The target is a STAS domain-containing protein from Acidobacteriota, possibly a single domain of it.

Target sequence: MILQFTKRQIEPGMTSLEIRGSIHCGPECARLERQVEELIGISETRVILDMAGVTHMDSAAIGSLVRCLVKLKKAGGGLRMACAQPMVDYCLKITKLDKMLPNYGSVGEAAMGFSAAGTAQA

Starting nanobody, numbered sequentially along the chain: QVQLQESGGGLVQAGGSLRLSCAASGITFSHFILAWYRQTPGKQRERIAIIFDGDLTLYVDSVKGRFTISRDDAKNTMYLQMNSLIPEDTAVYYCNLLSLSGYPEKNFWGRGTQVTVSS

Predicted structure:
């Protein structure tokens, strides 16, 4: 299945990226990373991945998620996930990346308290 | 049959350097996530460095700037360059190969190599 992406701005600086399909080999991973780079380019640096439509991820896909997280944090933002299916959640746990990429029950929950990285201002 | 062969461990004085190697046979590294772990007596095994496909690496804070993980997929070998060693780096070091490309996942461990840093 070809990966499909839908972007929806939640608020200025925060966008959800809905993903549908299976994230396998390098070309599909490159498309995901490109979506995130485009968001960084327009200062949308708080990104929520809506994972409800993602059924499986391989080792390359996990690497791409981490690369996106690193790029977003470097840009002053961050990356959160929502609605990851049990198999995807398992993959994050066995790679011990689940603390770096927490999985929220909904996009709305993932958006709550999602502030720019490094901001401690009230 | 997959076999992991670790080498490069040993005794070294504080401030010194070691280079660990992990060579794999029976499998190719492509599409594997590679990592080095270490374990001291009485503590849980800790992942200290991880390398993904390509050049993305992550380190725990205690080794950042001193340790470098690398991979040579053509040789099915990964490395850990350890510089500026301190006694707290004394541990058994394990290589780890993980693939999520099929069911069940493939997760392989080396036997470990002892690194001892004397003050």
């Amino acid at each position: 299945m070809i990966l499909q992406f839908t972007k929806r701005q939640i608020e200025p600086g925060m966008t959800s990226l809905e993903i549908r399909g299976s994230i396998h080999c390098g070309p599909e991973c490159a498309r995901l990373e490109r979506q995130v780079e485009e968001l960084i380019g327009i200062s949308e640096t708080r990104v929520i991945l809506d994972m409800a439509g993602v059924t499986h991820m391989d080792s390359a896909a996990i690497g791409s998620l981490v690369r996106c997280l690193v790029k977003l944090k470097k840009a002053g933002g961050g990356l959160r996930m929502a609605c990851a299916q049990p198999m995807v959640d398992y993959c994050l746990k066995i790679t011990k990346l689940d603390k770096m990429l927490p999985n929220y029950g909904s996009v709305g929950e993932a958006a709550m308290g999602f502030s720019a990285a490094g901001t401690a201002q009230a | 049959q997959v076999q992991l062969q670790e080498s490069g461990g040993g005794l070294v004085q504080a401030g010194g350097s070691l280079r660990l190697s992990c060579a794999a046979s029976g499998i190719t590294f492509s599409h594997f996530i590679l990592a080095w772990y270490r374990q001291t007596p009485g503590k849980q095994r800790e992942r200290i460095a991880i390398i993904f496909d390509g050049d993305l690496t992550l380190y725990v804070d205690s080794v950042k700037g001193r340790f470098t993980i690398s991979r040579d997929d053509a040789k099915n070998t990964m490395y850990l360059q350890m510089n500026s060693l301190i006694p707290e780096d004394t541990a058994v070091y394990y290589c780890n190969l993980l693939s999520l490309s099929g069911y069940p996942e493939k997760n392989f461990w080396g036997r470990g190599t002892q690194v001892t840093v004397s003050s």

All structures and outcomes here come from computer prediction, with nothing measured in a lab.

## Trial 1: Positions 58, 99 and 100

The binder takes L58F, S99N and L100I. Its Leu58 rests against target Val66 and Met100, Ser99 grazes target Ser59, and Leu100 contacts target Asp58, Ser59, Cys91 and Ile94. The resulting interface is plausibly less stable. The model cannot place this binder reliably, and no single mutation can be blamed.

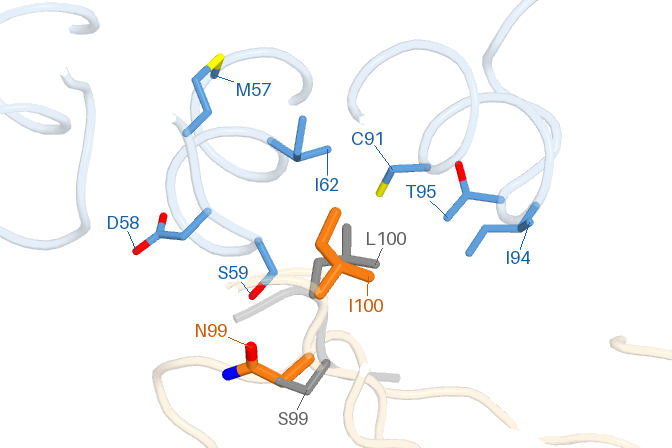
L100I and S99N near target Ser59, Cys91 and Ile94, with old side chains gray, new ones orange and target residues blue. The close-ups each come from a single predicted structure, whose polar contacts are dashed; the description keeps to bonds found in a majority of the models.

## Trial 2: Positions 53, 56 and 101

D53W, L56V and S101Y replace Asp53, which brushes target Arg67; Leu56, which lies against target Val66 and Arg67; and Ser101, which skims target Ser59. In this model, the binder appears much worse at binding. No dependable pose emerges, perhaps because two new aromatic rings crowd the interface.

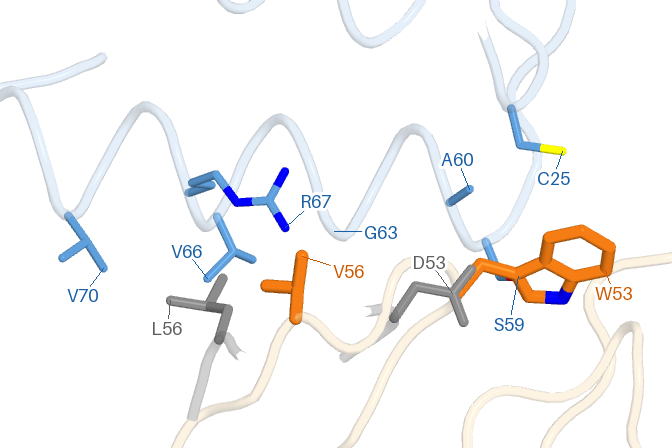
L56V and D53W near target Val66 and Arg67.

## Trial 3: Positions 55, 56 and 58

Next come D55N, L56I and L58F. Binder Asp55 has no lasting contact, while both leucines cover target Val66. The variant is predicted to underperform the parent sequence by a wide margin. Its placement is uncertain, but side-chain shape may matter here, since both leucine replacements remain hydrophobic.

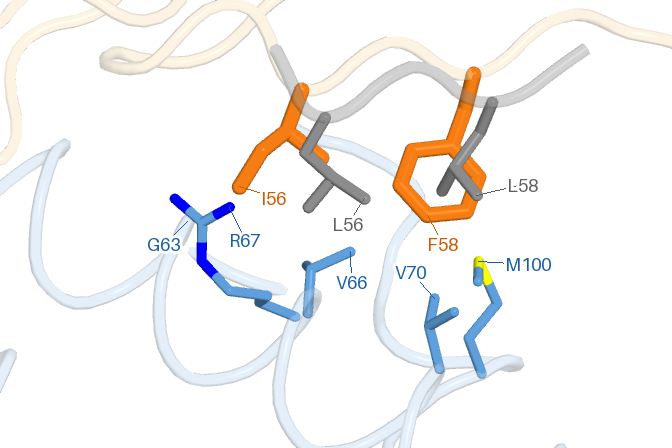
L58F and L56I near target Val66, Arg67 and Met100.

## Trial 4: Position 101

S101D changes a CDR3 serine that only grazes target Ser59. The interface is plausibly more stable, and the mutation is carried forward. Asp101 hydrogen-bonds to both the side chain and backbone of Ser59. In this setting, those bonds probably outweigh repulsion from nearby target Asp58.

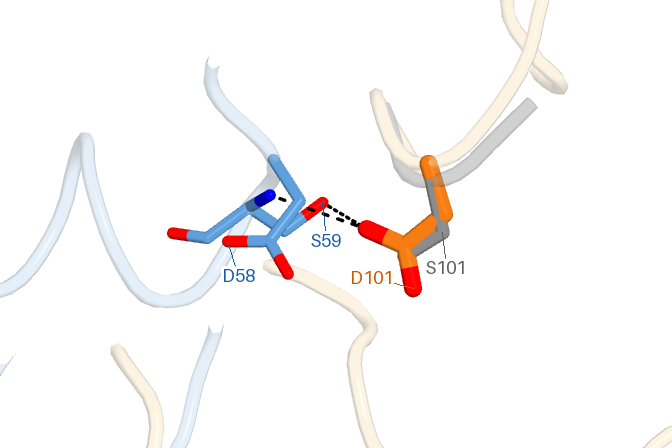
S101D beside target Asp58 and Ser59.

## Trial 5: Position 99

S99K puts a long, positive side chain where binder Ser99 brushes target Ser59. Modelled binding appears no better or worse, so the parent sequence stays. Lysine makes the same faint contact, suggesting a peripheral position. Binder Leu100 loses target Ile94 and Asp101 loses one bond to Ser59, without evident cost.

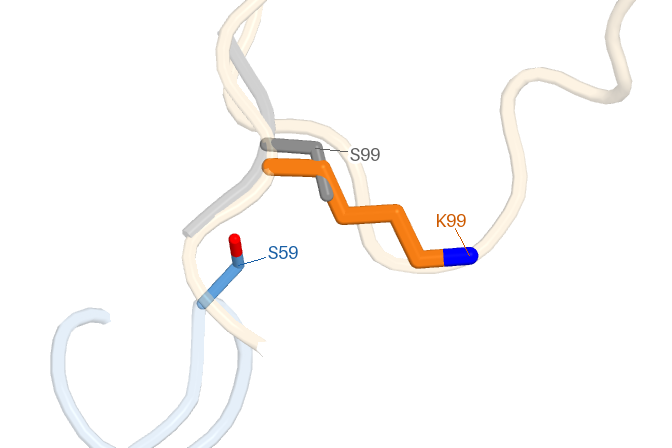
S99K beside target Ser59.

## Trial 6: Position 100

L100V shortens a CDR3 leucine that touches target Asp58, Ser59, Ile62, Cys91 and Ile94. The variant is predicted to outperform the parent sequence and replaces it. Val100 keeps the backbone hydrogen bond to Ser59 and all these neighbors except Ile62, while binder Leu98 loses Ile94. The contacts do not explain the gain, though valine may fit more comfortably.

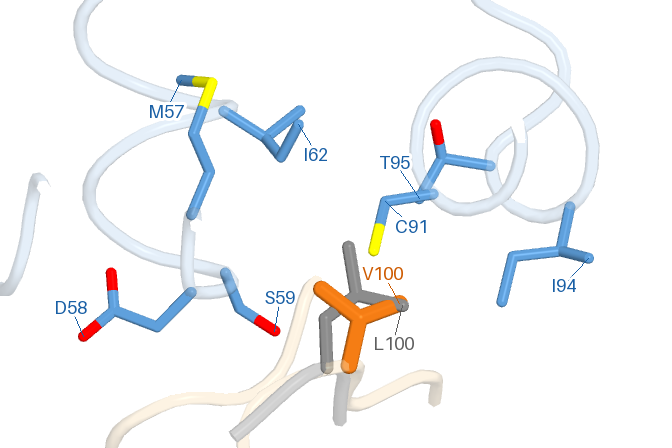
L100V among target Asp58, Ser59, Ile62, Cys91 and Ile94.

## Trial 7: Position 52

F52V removes a CDR2 ring that lies across target Gly63, Val66 and Leu97. The interface is plausibly far less stable. Valine still meets Gly63 and Val66 but falls short of Leu97. Glycine leaves room on the target's helix, and a large hydrophobic group is probably needed to fill it and reach beyond.

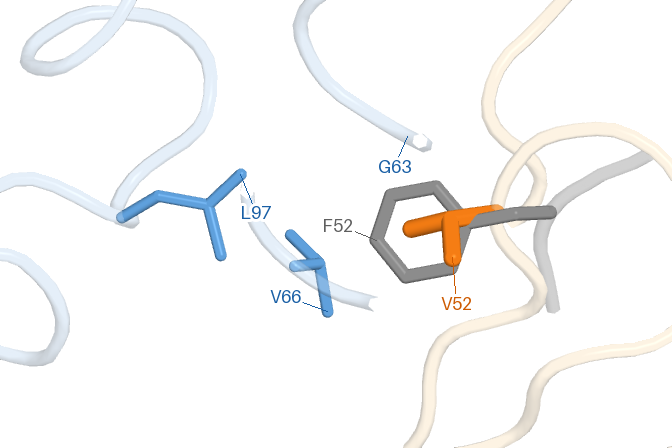
F52V facing target Gly63, Val66 and Leu97.

## Trial 8: Position 99

S99N, now alone, replaces the binder serine that skims target Ser59. In this model, binding appears essentially unchanged, and the mutation is not kept. Asparagine also scarcely meets Ser59, again suggesting a tolerant position. New contacts from binder Asp101 to target His56 and binder Tyr103 to target Tyr90 bring no clear benefit.

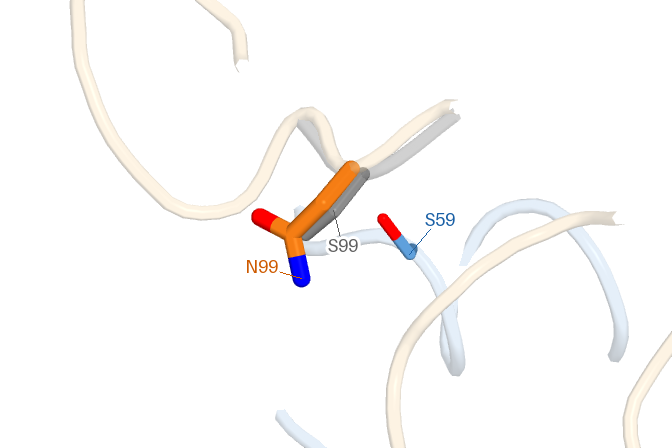
S99N beside target Ser59.

## Trial 9: Position 58

L58Q puts a polar amide in place of the CDR2 leucine covering target Val66 and Met100. The binder is predicted to underperform the parent sequence. Glutamine only brushes those residues and target Val70, so the likely cost is lost hydrophobic packing.

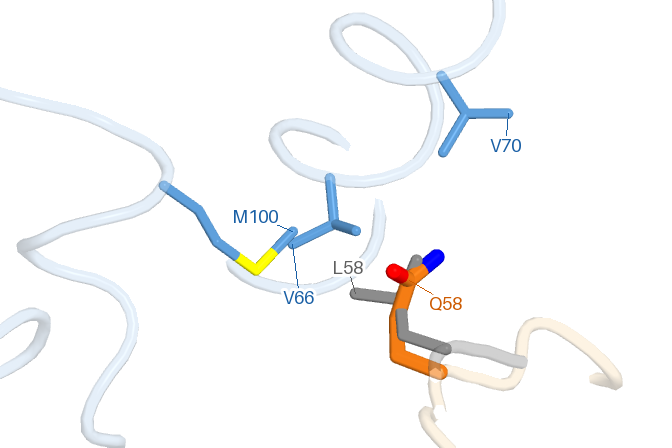
L58Q near target Val66, Val70 and Met100.

## Trial 10: Positions 57, 105 and 107

T57A, E105H and N107E arrive together. Only Glu105 has steady contacts, hydrogen-bonding to target Tyr90 and leaning on it and Ile94. The interface is plausibly more stable, and all three are kept. His105 retains the Tyr90 bond and Ile94 contact and adds a backbone hydrogen bond to Tyr90, while binder Tyr103 settles against that ring. A better hold on Tyr90 may explain the gain, but no mutation is isolated.

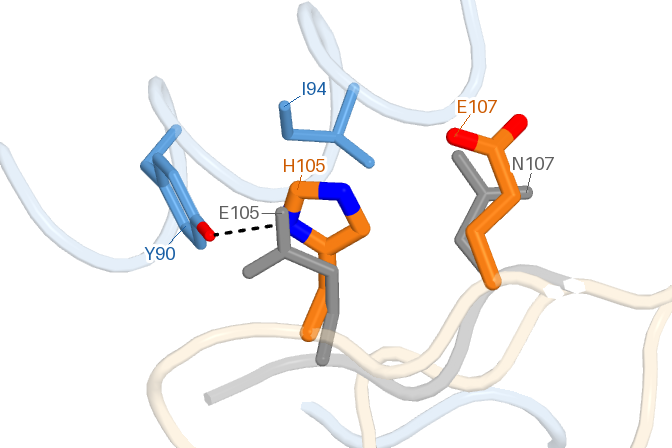
E105H and N107E with target Tyr90 and Ile94.

## Trial 11: Positions 58, 101 and 103

The binder takes L58K, D101L and Y103H. Its Leu58 covers target Val66 and Met100, Asp101 bonds to target Ser59, and Tyr103 rests on target Met87 and Tyr90. Modelled binding appears much worse. The pose shifts: Lys58 leaves its hydrophobic patch, Leu101 lands around target Val54 to Met57, and His103 loses steady contact. Disturbing several anchors at once is the likely cause.

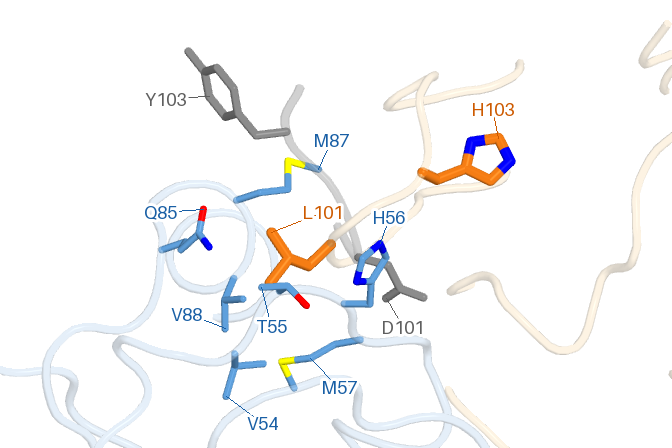
D101L and Y103H near target His56, Met57 and Met87, with the old binder laid onto the new pose.

## Trial 12: Positions 53, 98 and 103

D53Q, L98F and Y103E alter Asp53, now salt-bridged to target Arg67; Leu98, against target Ile94 and Thr95; and Tyr103, on target Met87 and Tyr90. The variant is predicted to trail the parent sequence. Phe98 keeps both neighbors, but neutral Gln53 forfeits the salt bridge and Glu103 has no lasting contact. Either loss could contribute.

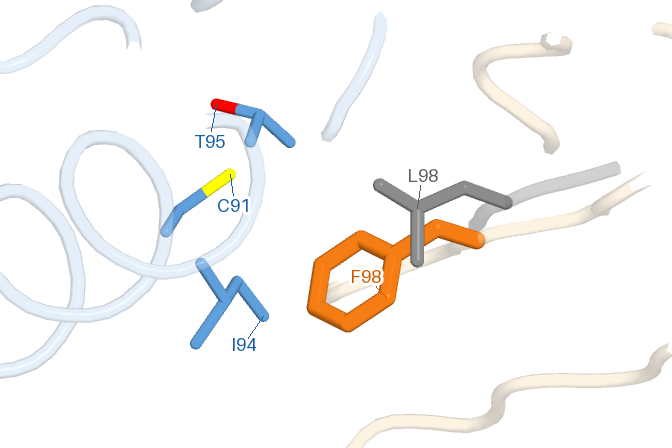
L98F beside target Cys91, Ile94 and Thr95.

## Trial 13: Positions 33, 98 and 103

I33W, L98I and Y103P change CDR1 Ile33, which touches target Ser59 and Ile62, along with Leu98 at target Ile94 and Thr95 and Tyr103 at target Met87 and Tyr90. The interface is plausibly far less stable. No reliable pose is found. Tryptophan's bulk or proline's constraint on CDR3 could be responsible.

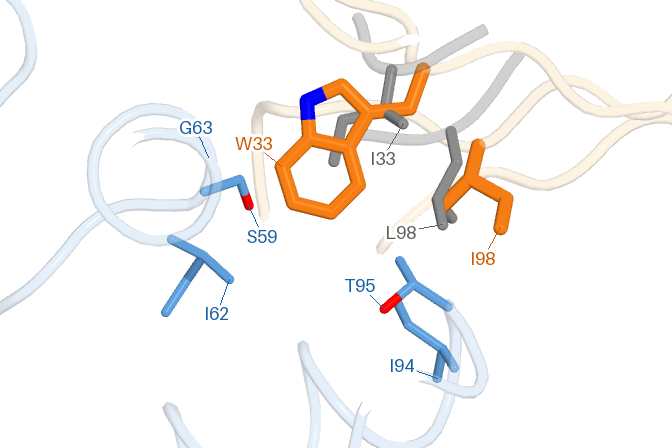
I33W and L98I near target Ser59, Ile62, Ile94 and Thr95.

## Trial 14: Positions 29, 54 and 104

F29I, G54A and P104R touch all three CDRs. Binder Phe29 and Gly54 have no steady contacts, and Pro104 grazes target Tyr90. In this model, binding appears better, and all three are carried forward. None of the new residues holds the target, so the effect is probably indirect, through loop shape. Binder Val100 gains a backbone-to-backbone bond with target Ser59 and regains target Ile94, while Asp101 bonds to target His56.

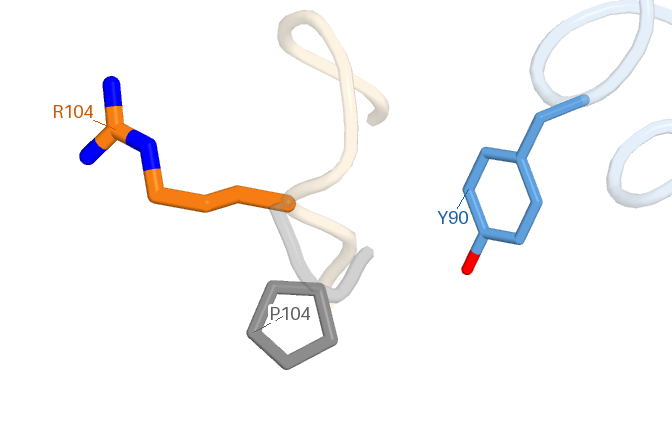
P104R near target Tyr90.

## Trial 15: Positions 56, 99 and 103

L56Y, S99L and Y103H replace Leu56, against target Val66 and Arg67; Ser99, skimming target Ser59; and Tyr103, which contacts target Tyr90 and Met87 and bonds to the latter's backbone. The binder is predicted to underperform the parent sequence. Tyr56 additionally reaches target Val70, but His103 keeps only its Met87 packing, and binder Asp53 loses its salt bridge. These losses may outweigh the extra contact.

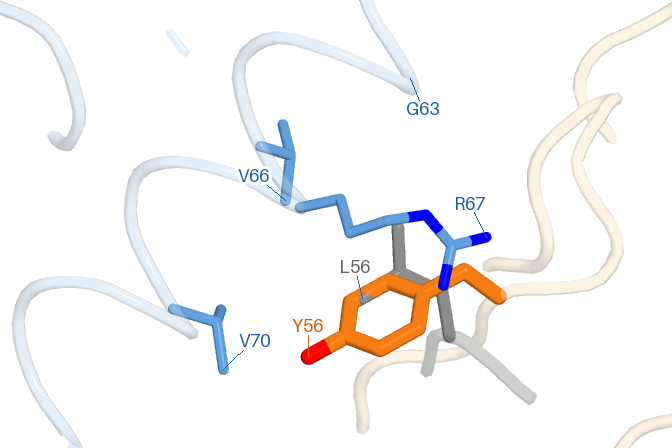
L56Y beside target Val66, Arg67 and Val70.

## Trial 16: Position 101

D101S restores the original serine where binder Asp101 now hydrogen-bonds to target His56. The interface is plausibly as stable as before, and the parent sequence stays. Serine makes the same bond, so the charge seems dispensable in this remodelled loop. A mutation's value can depend on its surroundings.

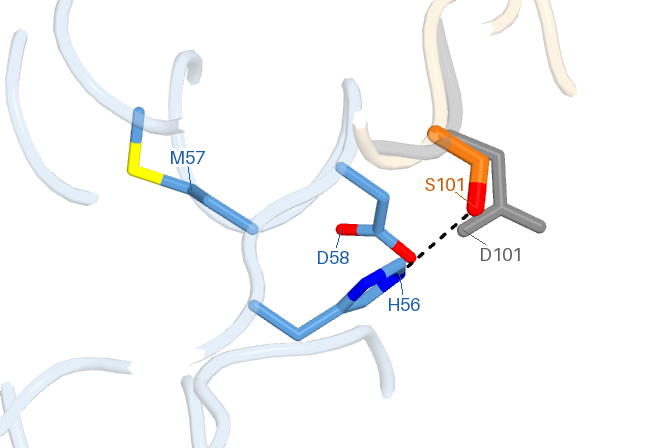
D101S beside target His56, Met57 and Asp58.

## Trial 17: Positions 56, 99 and 100

L56T, S99I and V100S change Leu56, on target Val66 and Arg67; Ser99, brushing target Ser59; and Val100, which touches target Cys91 and Ile94 and bonds to Ser59 through its backbone. Modelled binding appears much worse. The model finds no trustworthy placement, possibly because two hydrophobic contact residues become small and polar.

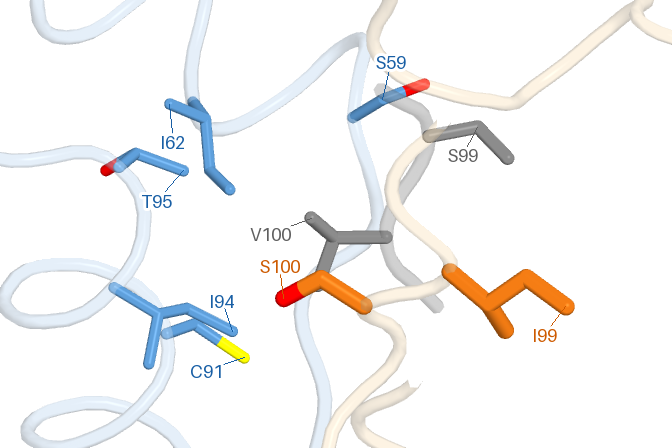
V100S and S99I near target Ser59, Cys91 and Ile94.

## The design and its target

The best design comes from trial 14 and carries F29I, G54A, T57A, L100V, S101D, P104R, E105H and N107E. It is predicted to bind far better than the starting nanobody, with a confidently modelled interface.

Final sequence: QVQLQESGGGLVQAGGSLRLSCAASGITISHFILAWYRQTPGKQRERIAIIFDADLALYVDSVKGRFTISRDDAKNTMYLQMNSLIPEDTAVYYCNLLSVDGYRHKEFWGRGTQVTVSS

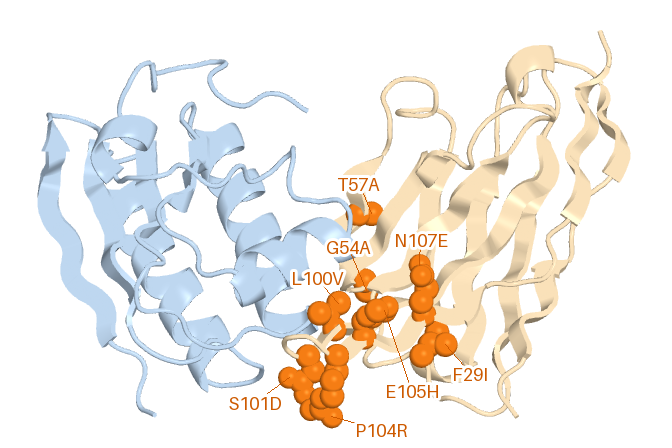
The final complex, with the target pale blue, the binder pale orange and changed side chains as orange spheres.

The predictions favor hydrophobic cover from CDR2: a large ring at binder position 52 spanning target Gly63, Val66 and Leu97, with leucines at 56 and 58 around Val66. Binder Asp53 adds a salt bridge to target Arg67, and framework Arg47 bonds to the backbone of target Thr95 and Lys96.

In CDR3, they favor a compact valine at 100 against target Cys91 and Ile94, with its backbone bonded to target Ser59. Position 101 suits a small hydrogen-bonding residue facing target His56, while Tyr103 and His105 engage target Tyr90. Position 99 tolerates lysine or asparagine without benefit.

They disfavor shrinking binder Phe52 or making Leu58 polar. Replacing Leu56 or Tyr103 also looks risky, although those changes appear only alongside other mutations.